# Mutating an antibody Fv against an acyl carrier protein

The target is an acyl carrier protein from Actinomycetes: MQAIAERVSVLLSDQFKVKPETIASEVTLGKLSFDSLVLIELGLVLDKEFGVEIADGELTEQHTLDDLVQLLSAKGAAV

The starting Fv, numbered sequentially along each chain: VH: QVQLQQSGPRLVRPSQTLSLTCAISGDSITSSKIAWSWIRQSPSRGLEWLGRTLYNSQWINDYAVSVKSRITVNPDTSRNQFTLQLNSVTPEDTALYYCARETFTASGLYTDYWGQGTLVTVSS VL: QSALTQPASVSGSPGQSITISCTGTSSNIGARDAVSWYQQHPDKAPKVLLYDVSKRASGVSSRFSGSKSGNTASLTISGLQAEDQADYHCSSLDLSNKVVFGGGTKLTVL

Backbone model:
């Protein structure tokens, strides 16, 4: 959980240029400016990084970072 | 094998609406991680991306700022095709119009298939 | 004014290598790894050669390679052949996933 959260935070800052100071566990993806197109890209990045499959529409702007970490953990994400 | 077949009128008068159709074979307009786009080409502006439509739980449209007020890209799932509608055309809209398929990757999107092109002239 | 800058023309002899540059900004090429290259023969639609900066599309010869540094992407064609004579277009995504194109480069094989 913590290791997944740290890795996700690095992906958000490095690949999506999210300012690290805005990354917090209860912040929604929508508040980080992830629109529907960027969410498709995020799903593909997470598939590659964690060896999981993100279905169409599975990520939404209403997901928090906590929600995302729990989703990845439930899919068996390795760190 | 994916193929994109374009159709539509080649002459449009100023102030009218330019309408083009792109028929898809070898793929579905609702395919996952795929978008359907229009691109035009003219001597003065080169290649110019106009916009896309895609299905991801719902239909999503995305248009170039330069044409955003005049453009619509409409999917038609029953015919497996999509249309370009460009309102209020002027002679500056004269161009060779392509429909295209875009594929998502972890890095973004790229255009992997193009239609044959339709030269549209806007003139009185 | 295209969003990305390419040389208008480049020439080379059969068997040589040539490089075509594509310069954008920190808001497109500098920010994204989403550079694509398209080959266009006269009176034909463009055809994708490379995507994601350096990945070759299916069926594309390994003579075509791509890279980027900072705001500039490059297409390199090694072992030039007569059929490589064509127009070459670069593209990138901006931060809003809009597509921007270069002005195109006419390659002449002498």
């Amino acid at each position: 959980m913590q290791a997944i959260a740290e890795r996700v935070s690095v992906l958000l800052s490095d690949q999506f240029k999210v300012k690290p100071e805005t990354i917090a566990s209860e912040v929604t993806l929508g508040k980080l400016s992830f629109d529907s197109l960027v969410l498709i890209e995020l799903g593909l990045v997470l598939d590659k990084e964690f060896g999981v499959e993100i279905a169409d529409g599975e990520l939404t702007e209403q997901h928090t970072l906590d929600d995302l970490v729990q989703l990845l953990s439930a899919k068996g994400a390795a760190v | 094998q994916v193929q994109l077949q374009q159709s539509g009128p080649r002459l449009v008068r100023p102030s009218q609406t330019l309408s083009l159709t792109c028929a898809i074979s070898g793929d579905s307009i609702t395919s996952s991680k795929i978008a359907w786009s229009w691109i035009r080409q003219s001597p003065s502006r080169g290649l110019e991306w106009l916009g896309r439509t895609l299905y991801n739980s719902q239909w999503i449209n995305d248009y170039a700022v330069s044409v955003k007020s005049r453009i619509t890209v409409n999917p038609d799932t029953s015919r497996n095709q999509f249309t370009l509608q460009l309102n209020s055309v002027t002679p500056e809209d004269t161009a060779l119009y392509y429909c295209a398929r875009e594929t998502f990757t972890a890095s973004g999107l790229y255009t992997d298939y193009w239609g044959q092109g339709t030269l549209v002239t806007v003139s009185s | 004014q295209s969003a990305l800058t390419q040389p208008a023309s480049v020439s080379g002899s059969p068997g040589q290598s040539i490089t075509i540059s594509c310069t954008g900004t920190s808001s497109n090429i500098g920010a994204r790894d989403a550079v694509s290259w398209y080959q266009q023969h006269p009176d034909k639609a463009p055809k994708v050669l490379l995507y994601d900066v350096s990945k070759r599309a299916s069926g594309v010869s390994s003579r075509f390679s791509g890279s980027k540094s900072g705001n500039t992407a490059s297409l390199t064609i090694s072992g030039l052949q007569a059929e490589d004579q064509a127009d070459y277009h670069c593209s990138s995504l901006d931060l809003s996933n809009k597509v921007v194109f270069g002005g195109g480069t006419k390659l002449t094989v002498l």

All structures and binding changes here are computed, not measured, and reflect how a prediction model builds and judges each variant's interface.

## Round 1: heavy K33R + N56H

With heavy K33R + N56H, the modelled interaction gets weaker. In CDR-H1, heavy Lys33 lies against target Leu44 and forms a salt bridge with target Asp56. Arginine keeps the leucine contact but pairs with target Asp47 instead, and hydrogen bonds to the backbone of target Ile54.

In CDR-H2, heavy His56 trades the asparagine's hydrogen bond to the target Gly57 backbone for one to target Asp56, while heavy Ser32 loses its own bond to that aspartate. The original polar network probably fits better, though either mutation could be responsible.

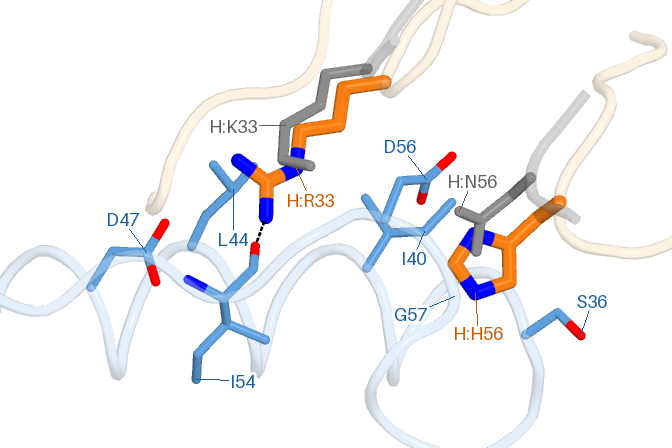
Heavy K33R + N56H near target Asp47, Ile54, Asp56 and Gly57, with old side chains in gray, new ones in orange and target residues in blue. Throughout, dashed lines are the polar contacts of just the one model drawn; the text goes by what most predictions agree on, which may be fewer bonds.

## Round 2: light R32A + L93F

Light R32A + L93F is expected to reduce affinity sharply. Light Arg32, in CDR-L1, makes a salt bridge with target Glu41, which light Leu93 in CDR-L3 only grazes. The variant cannot be placed reliably, so its contacts are unknown. Losing the positive charge is a plausible cause, but the bulkier phenylalanine may also contribute.

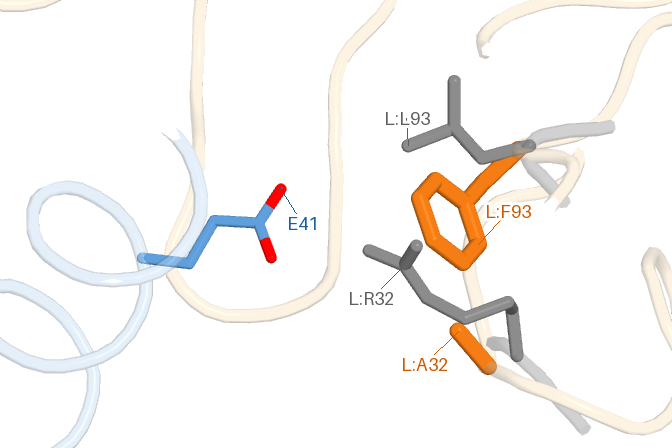
Light R32A + L93F beside target Glu41, with the variant laid onto the template's pose.

## Round 3: heavy I60F

Heavy I60F strengthens the modelled interaction, and this variant becomes the template. The CDR-H2 ring rests on target Ser36, as the isoleucine did, so the differences lie around it. Heavy Arg52 now meets target Leu37, and the heavy Lys33 backbone hydrogen bonds to target Asp56. Heavy Asn56 gives up its packing against that aspartate and bonds to the target Ser36 backbone. The gain may come from this resettling of the loops.

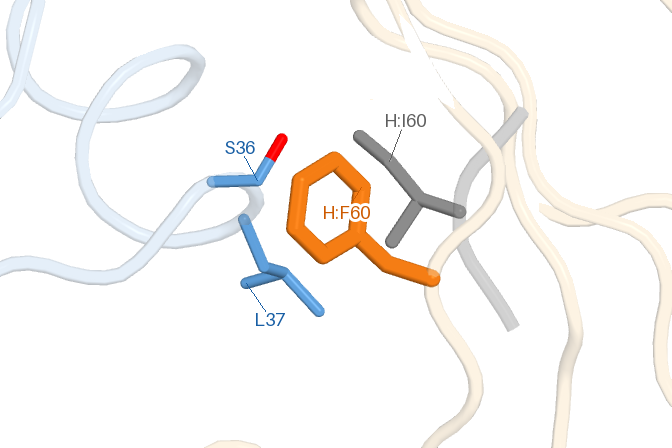
Heavy I60F with target Ser36 and Leu37.

## Round 4: heavy T105V + light N97G

The modelled interaction gets much weaker with heavy T105V + light N97G. In the template, heavy Thr105 in CDR-H3 just brushes target Leu44, whereas light Asn97 in CDR-L3 sits against target Leu37 and hydrogen bonds to target Glu41. No dependable arrangement emerges for the variant. Glycine removes an engaged side chain and may loosen the loop, but its effect cannot be separated from the valine's.

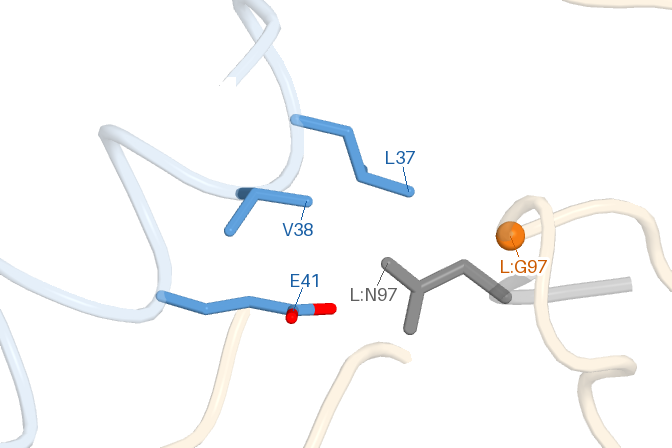
Light N97G with target Leu37, Val38 and Glu41.

## Round 5: heavy F60I + light N97L

Heavy F60I + light N97L is expected to enhance affinity, and both mutations are carried forward. Restoring heavy Ile60 keeps the contact with target Ser36, and the neighbouring shifts of round 3 reverse. Light Leu97 gives up the hydrogen bond to target Glu41 but covers target Val38 as well as Leu37.

The new template differs from the starting Fv only by light N97L, so that mutation accounts for the predicted gain over the start. These aliphatic residues of the target helix seem to prefer a hydrophobic partner.

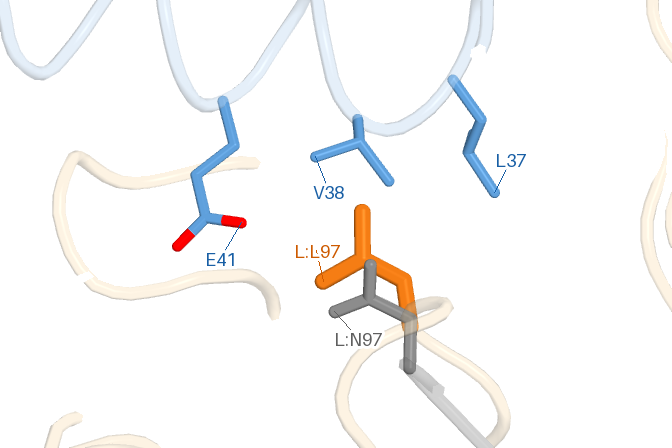
Light N97L with target Leu37, Val38 and Glu41.

## Round 6: heavy S32D + F104M

Heavy S32D + F104M weakens the modelled interaction considerably. Heavy Ser32, in CDR-H1, hydrogen bonds to target Asp56, and replacing it with aspartate brings like charges together, which is probably costly. In CDR-H3, heavy Phe104 lies on target Leu37 and Ile40. Methionine stays on Ile40 but leaves Leu37 for target Glu41 and Leu44, so losing the ring may matter too.

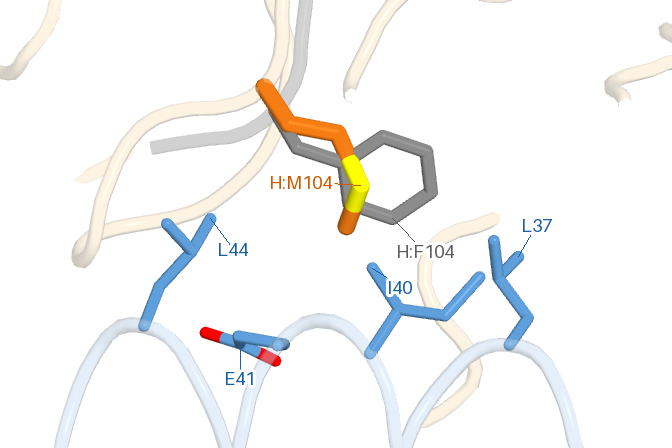
Heavy F104M among target Leu37, Ile40, Glu41 and Leu44.

## Round 7: heavy G108T + light L97I

A large drop in affinity is predicted for heavy G108T + light L97I. Heavy Gly108, in CDR-H3, is marginally in reach of target Glu41, and threonine there finds no lasting contact. Light Ile97 meets target Leu37 and Val38 just as leucine does. The contacts do not explain the loss, though both new residues are beta-branched and might strain their loops.

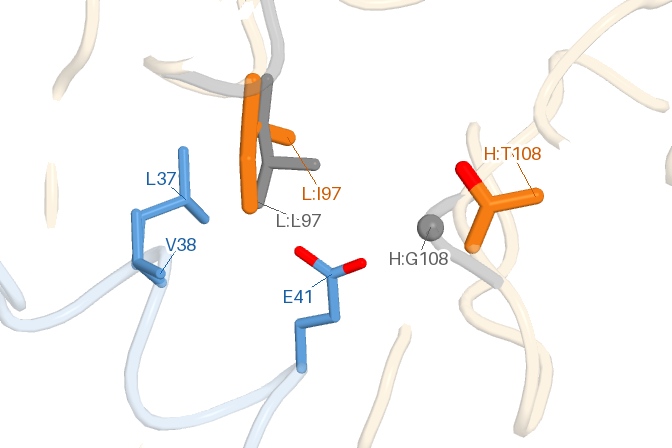
Heavy G108T + light L97I with target Leu37, Val38 and Glu41.

## Round 8: heavy A106Q + light S96M

Heavy A106Q + light S96M is expected to reduce affinity. Heavy Ala106, in CDR-H3, nestles against target Leu44, Val45 and Lys48, with its backbone hydrogen bonded to target Gln15. Glutamine merely repeats those contacts. In CDR-L3, light Ser96 skims target Leu37, and methionine extends that glancing contact to target Ser33, Asp35 and Val38. The longer side chains apparently add bulk without grip.

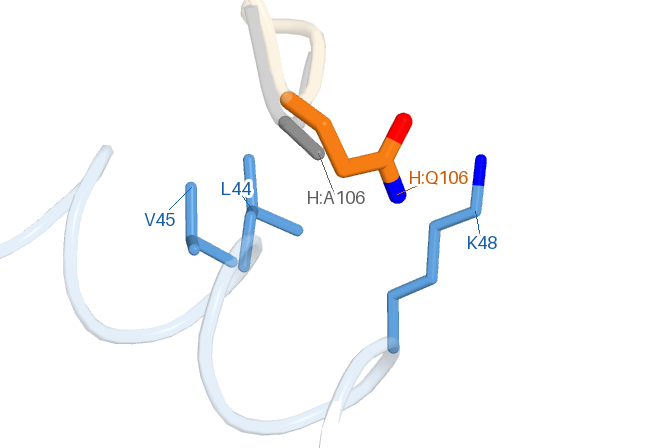
Heavy A106Q with target Leu44, Val45 and Lys48.

## Round 9: heavy I60V + F104R

With heavy I60V + F104R, the modelled interaction becomes far weaker. The variant's position on the target is too uncertain to read contacts from. Valine shortens the side chain that meets target Ser36, and arginine puts a charge where a ring covered target Leu37 and Ile40. The latter looks more disruptive, although neither is tested alone.

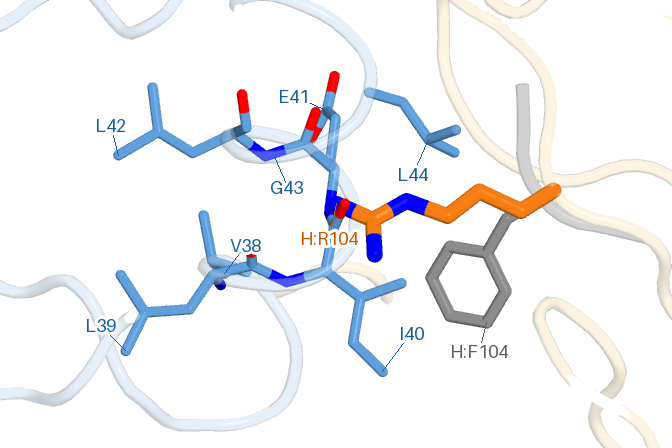
Heavy F104R laid onto the template's pose, beside the target stretch from Val38 to Leu44.

## Round 10: heavy S57G + light A31Y

Predicted affinity stays about level with heavy S57G + light A31Y, and the template is unchanged. In CDR-H2, glycine loses the hydrogen bond from heavy Ser57 to the target Asp56 backbone. In CDR-L1, light Tyr31 keeps alanine's contact with target Lys17 and adds a bond to the target Phe16 backbone. Loss and gain may cancel, or both may be minor.

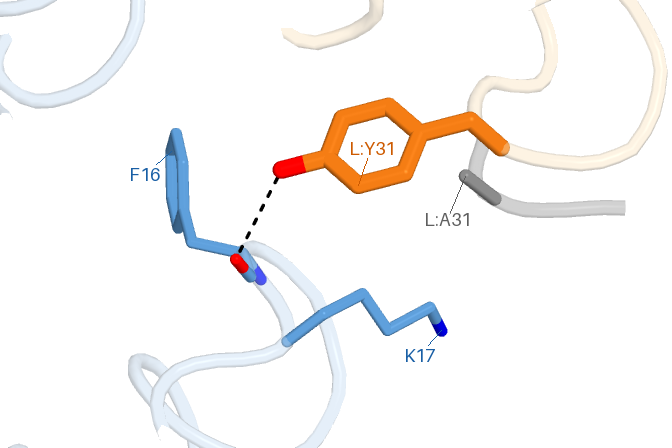
Light A31Y with target Phe16 and Lys17.

## Round 11: heavy S32H + light S96V

Heavy S32H + light S96V makes the modelled interaction much weaker. Heavy His32 still hydrogen bonds to target Asp56 and now leans on it too. Light Val96 remains peripheral, brushing target Val38 in addition to Leu37. Nothing in these contacts accounts for so large a loss.

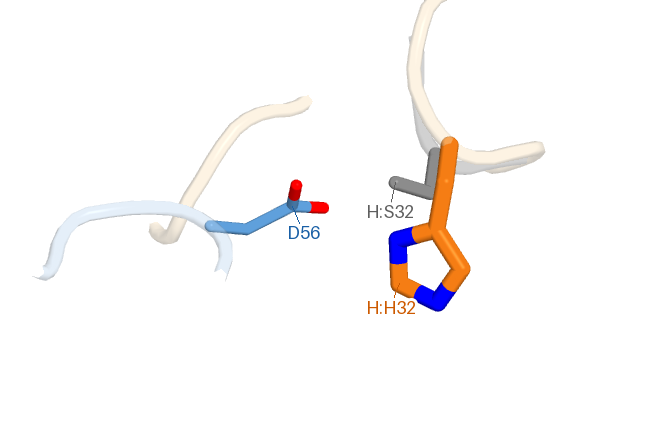
Heavy S32H beside target Asp56.

## Round 12: heavy S32K + T105W

Affinity is expected to fall steeply with heavy S32K + T105W. Despite its complementary charge, heavy Lys32 forms no salt bridge with target Asp56, and the serine's hydrogen bond is gone. Heavy Trp105, like the threonine, hardly reaches target Leu44.

Nearby, heavy Ala106 loses its hold on target Gln15 and Leu44, and heavy Lys33 leaves target Ile40. New contacts from heavy Arg52 to target Leu37 and from heavy Phe104 to target Leu44 apparently do not compensate. The tryptophan may be displacing CDR-H3.

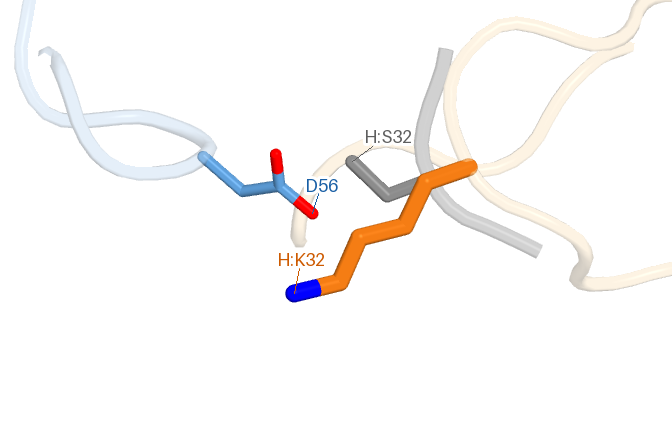
Heavy S32K beside target Asp56.

## Round 13: light G30A

Light G30A leaves the modelled interaction essentially unchanged and is not kept. Light Gly30, in CDR-L1, has only a faint contact with target Lys17, and alanine makes no consistent one, so little seems to be at stake.

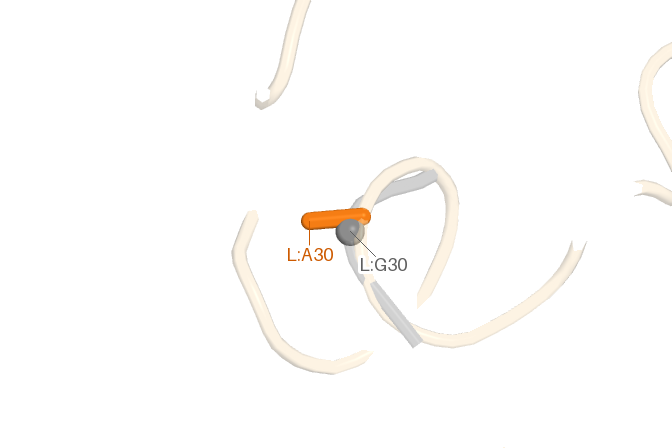
Light G30A, with no target residue near enough to draw.

## Round 14: heavy S31R

Heavy S31R has little effect on predicted affinity, so the template stands. Neither serine nor arginine at this CDR-H1 position engages the target steadily. An added positive charge seems to offer little without a partner.

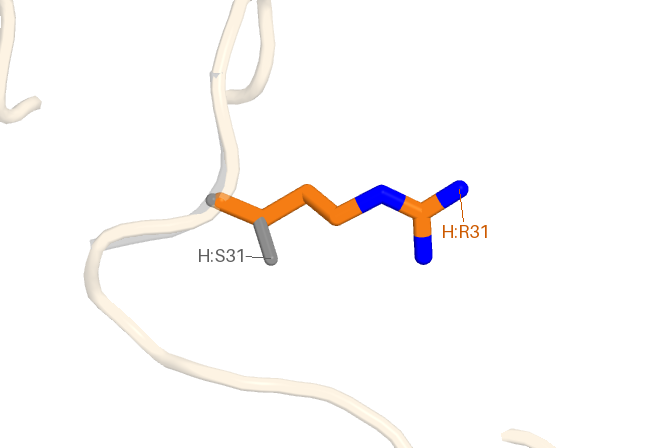
Heavy S31R, with no target residue close enough to show.

## Round 15: heavy F104Y + light R32K

The modelled interaction gets stronger with heavy F104Y + light R32K, and both enter the template. Heavy Tyr104 stays on target Ile40, reaches target Glu41 and Leu44, and replaces packing against target Leu37 with a hydrogen bond to its backbone. Light Lys32 preserves the salt bridge to target Glu41. Elsewhere, light Leu95 gains target Phe16, while heavy Lys33 loses target Ile40.

Methionine at heavy position 104 reached the same side chains in round 6, which suggests that the ring and hydroxyl matter. Both rounds carry a second mutation, however, so the credit remains shared.

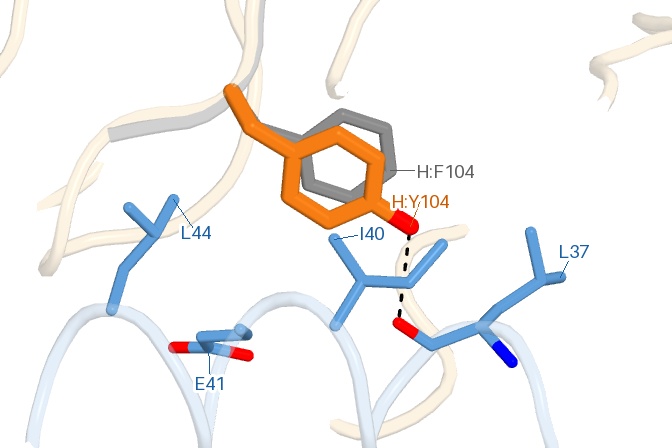
Heavy F104Y among target Leu37, Ile40, Glu41 and Leu44.

## Heavy F104Y + light R32K + light N97L

The best design is the round 15 template, which carries these three mutations. Its interface is confidently modelled, and its predicted interaction is far stronger than that of the starting Fv.

Its sequence: VH: QVQLQQSGPRLVRPSQTLSLTCAISGDSITSSKIAWSWIRQSPSRGLEWLGRTLYNSQWINDYAVSVKSRITVNPDTSRNQFTLQLNSVTPEDTALYYCARETYTASGLYTDYWGQGTLVTVSS VL: QSALTQPASVSGSPGQSITISCTGTSSNIGAKDAVSWYQQHPDKAPKVLLYDVSKRASGVSSRFSGSKSGNTASLTISGLQAEDQADYHCSSLDLSLKVVFGGGTKLTVL

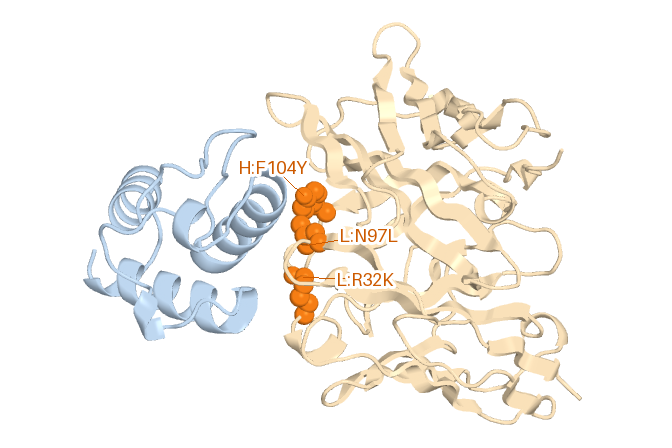
The whole final complex, with the target in pale blue, the Fv in pale orange, and heavy Tyr104, light Lys32 and light Leu97 as orange spheres.

Against this target, the predictions favor hydrophobic cover for the helical face formed by Leu37, Val38, Ile40, Leu44 and Val45. That means leucine at light 97, an aromatic ring at heavy 104 (tyrosine in the best design) and a small alanine at heavy 106, supported by heavy Leu54 and Ile60. They also favor partners for the target's acids: a positive side chain at light 32 for Glu41, and heavy Ser32 and Lys33 for Asp56, with heavy Asn56 bonding to the adjacent backbone.

The evidence on what to avoid comes from paired mutations and is less certain. The predictions disfavor designs with a larger or charged residue at heavy 32, a nonaromatic one at heavy 104, no charge at light 32, or glycine or isoleucine at light 97. The same holds for extra bulk at heavy 105, 106 and 108 or light 96, where it finds no firm new contact.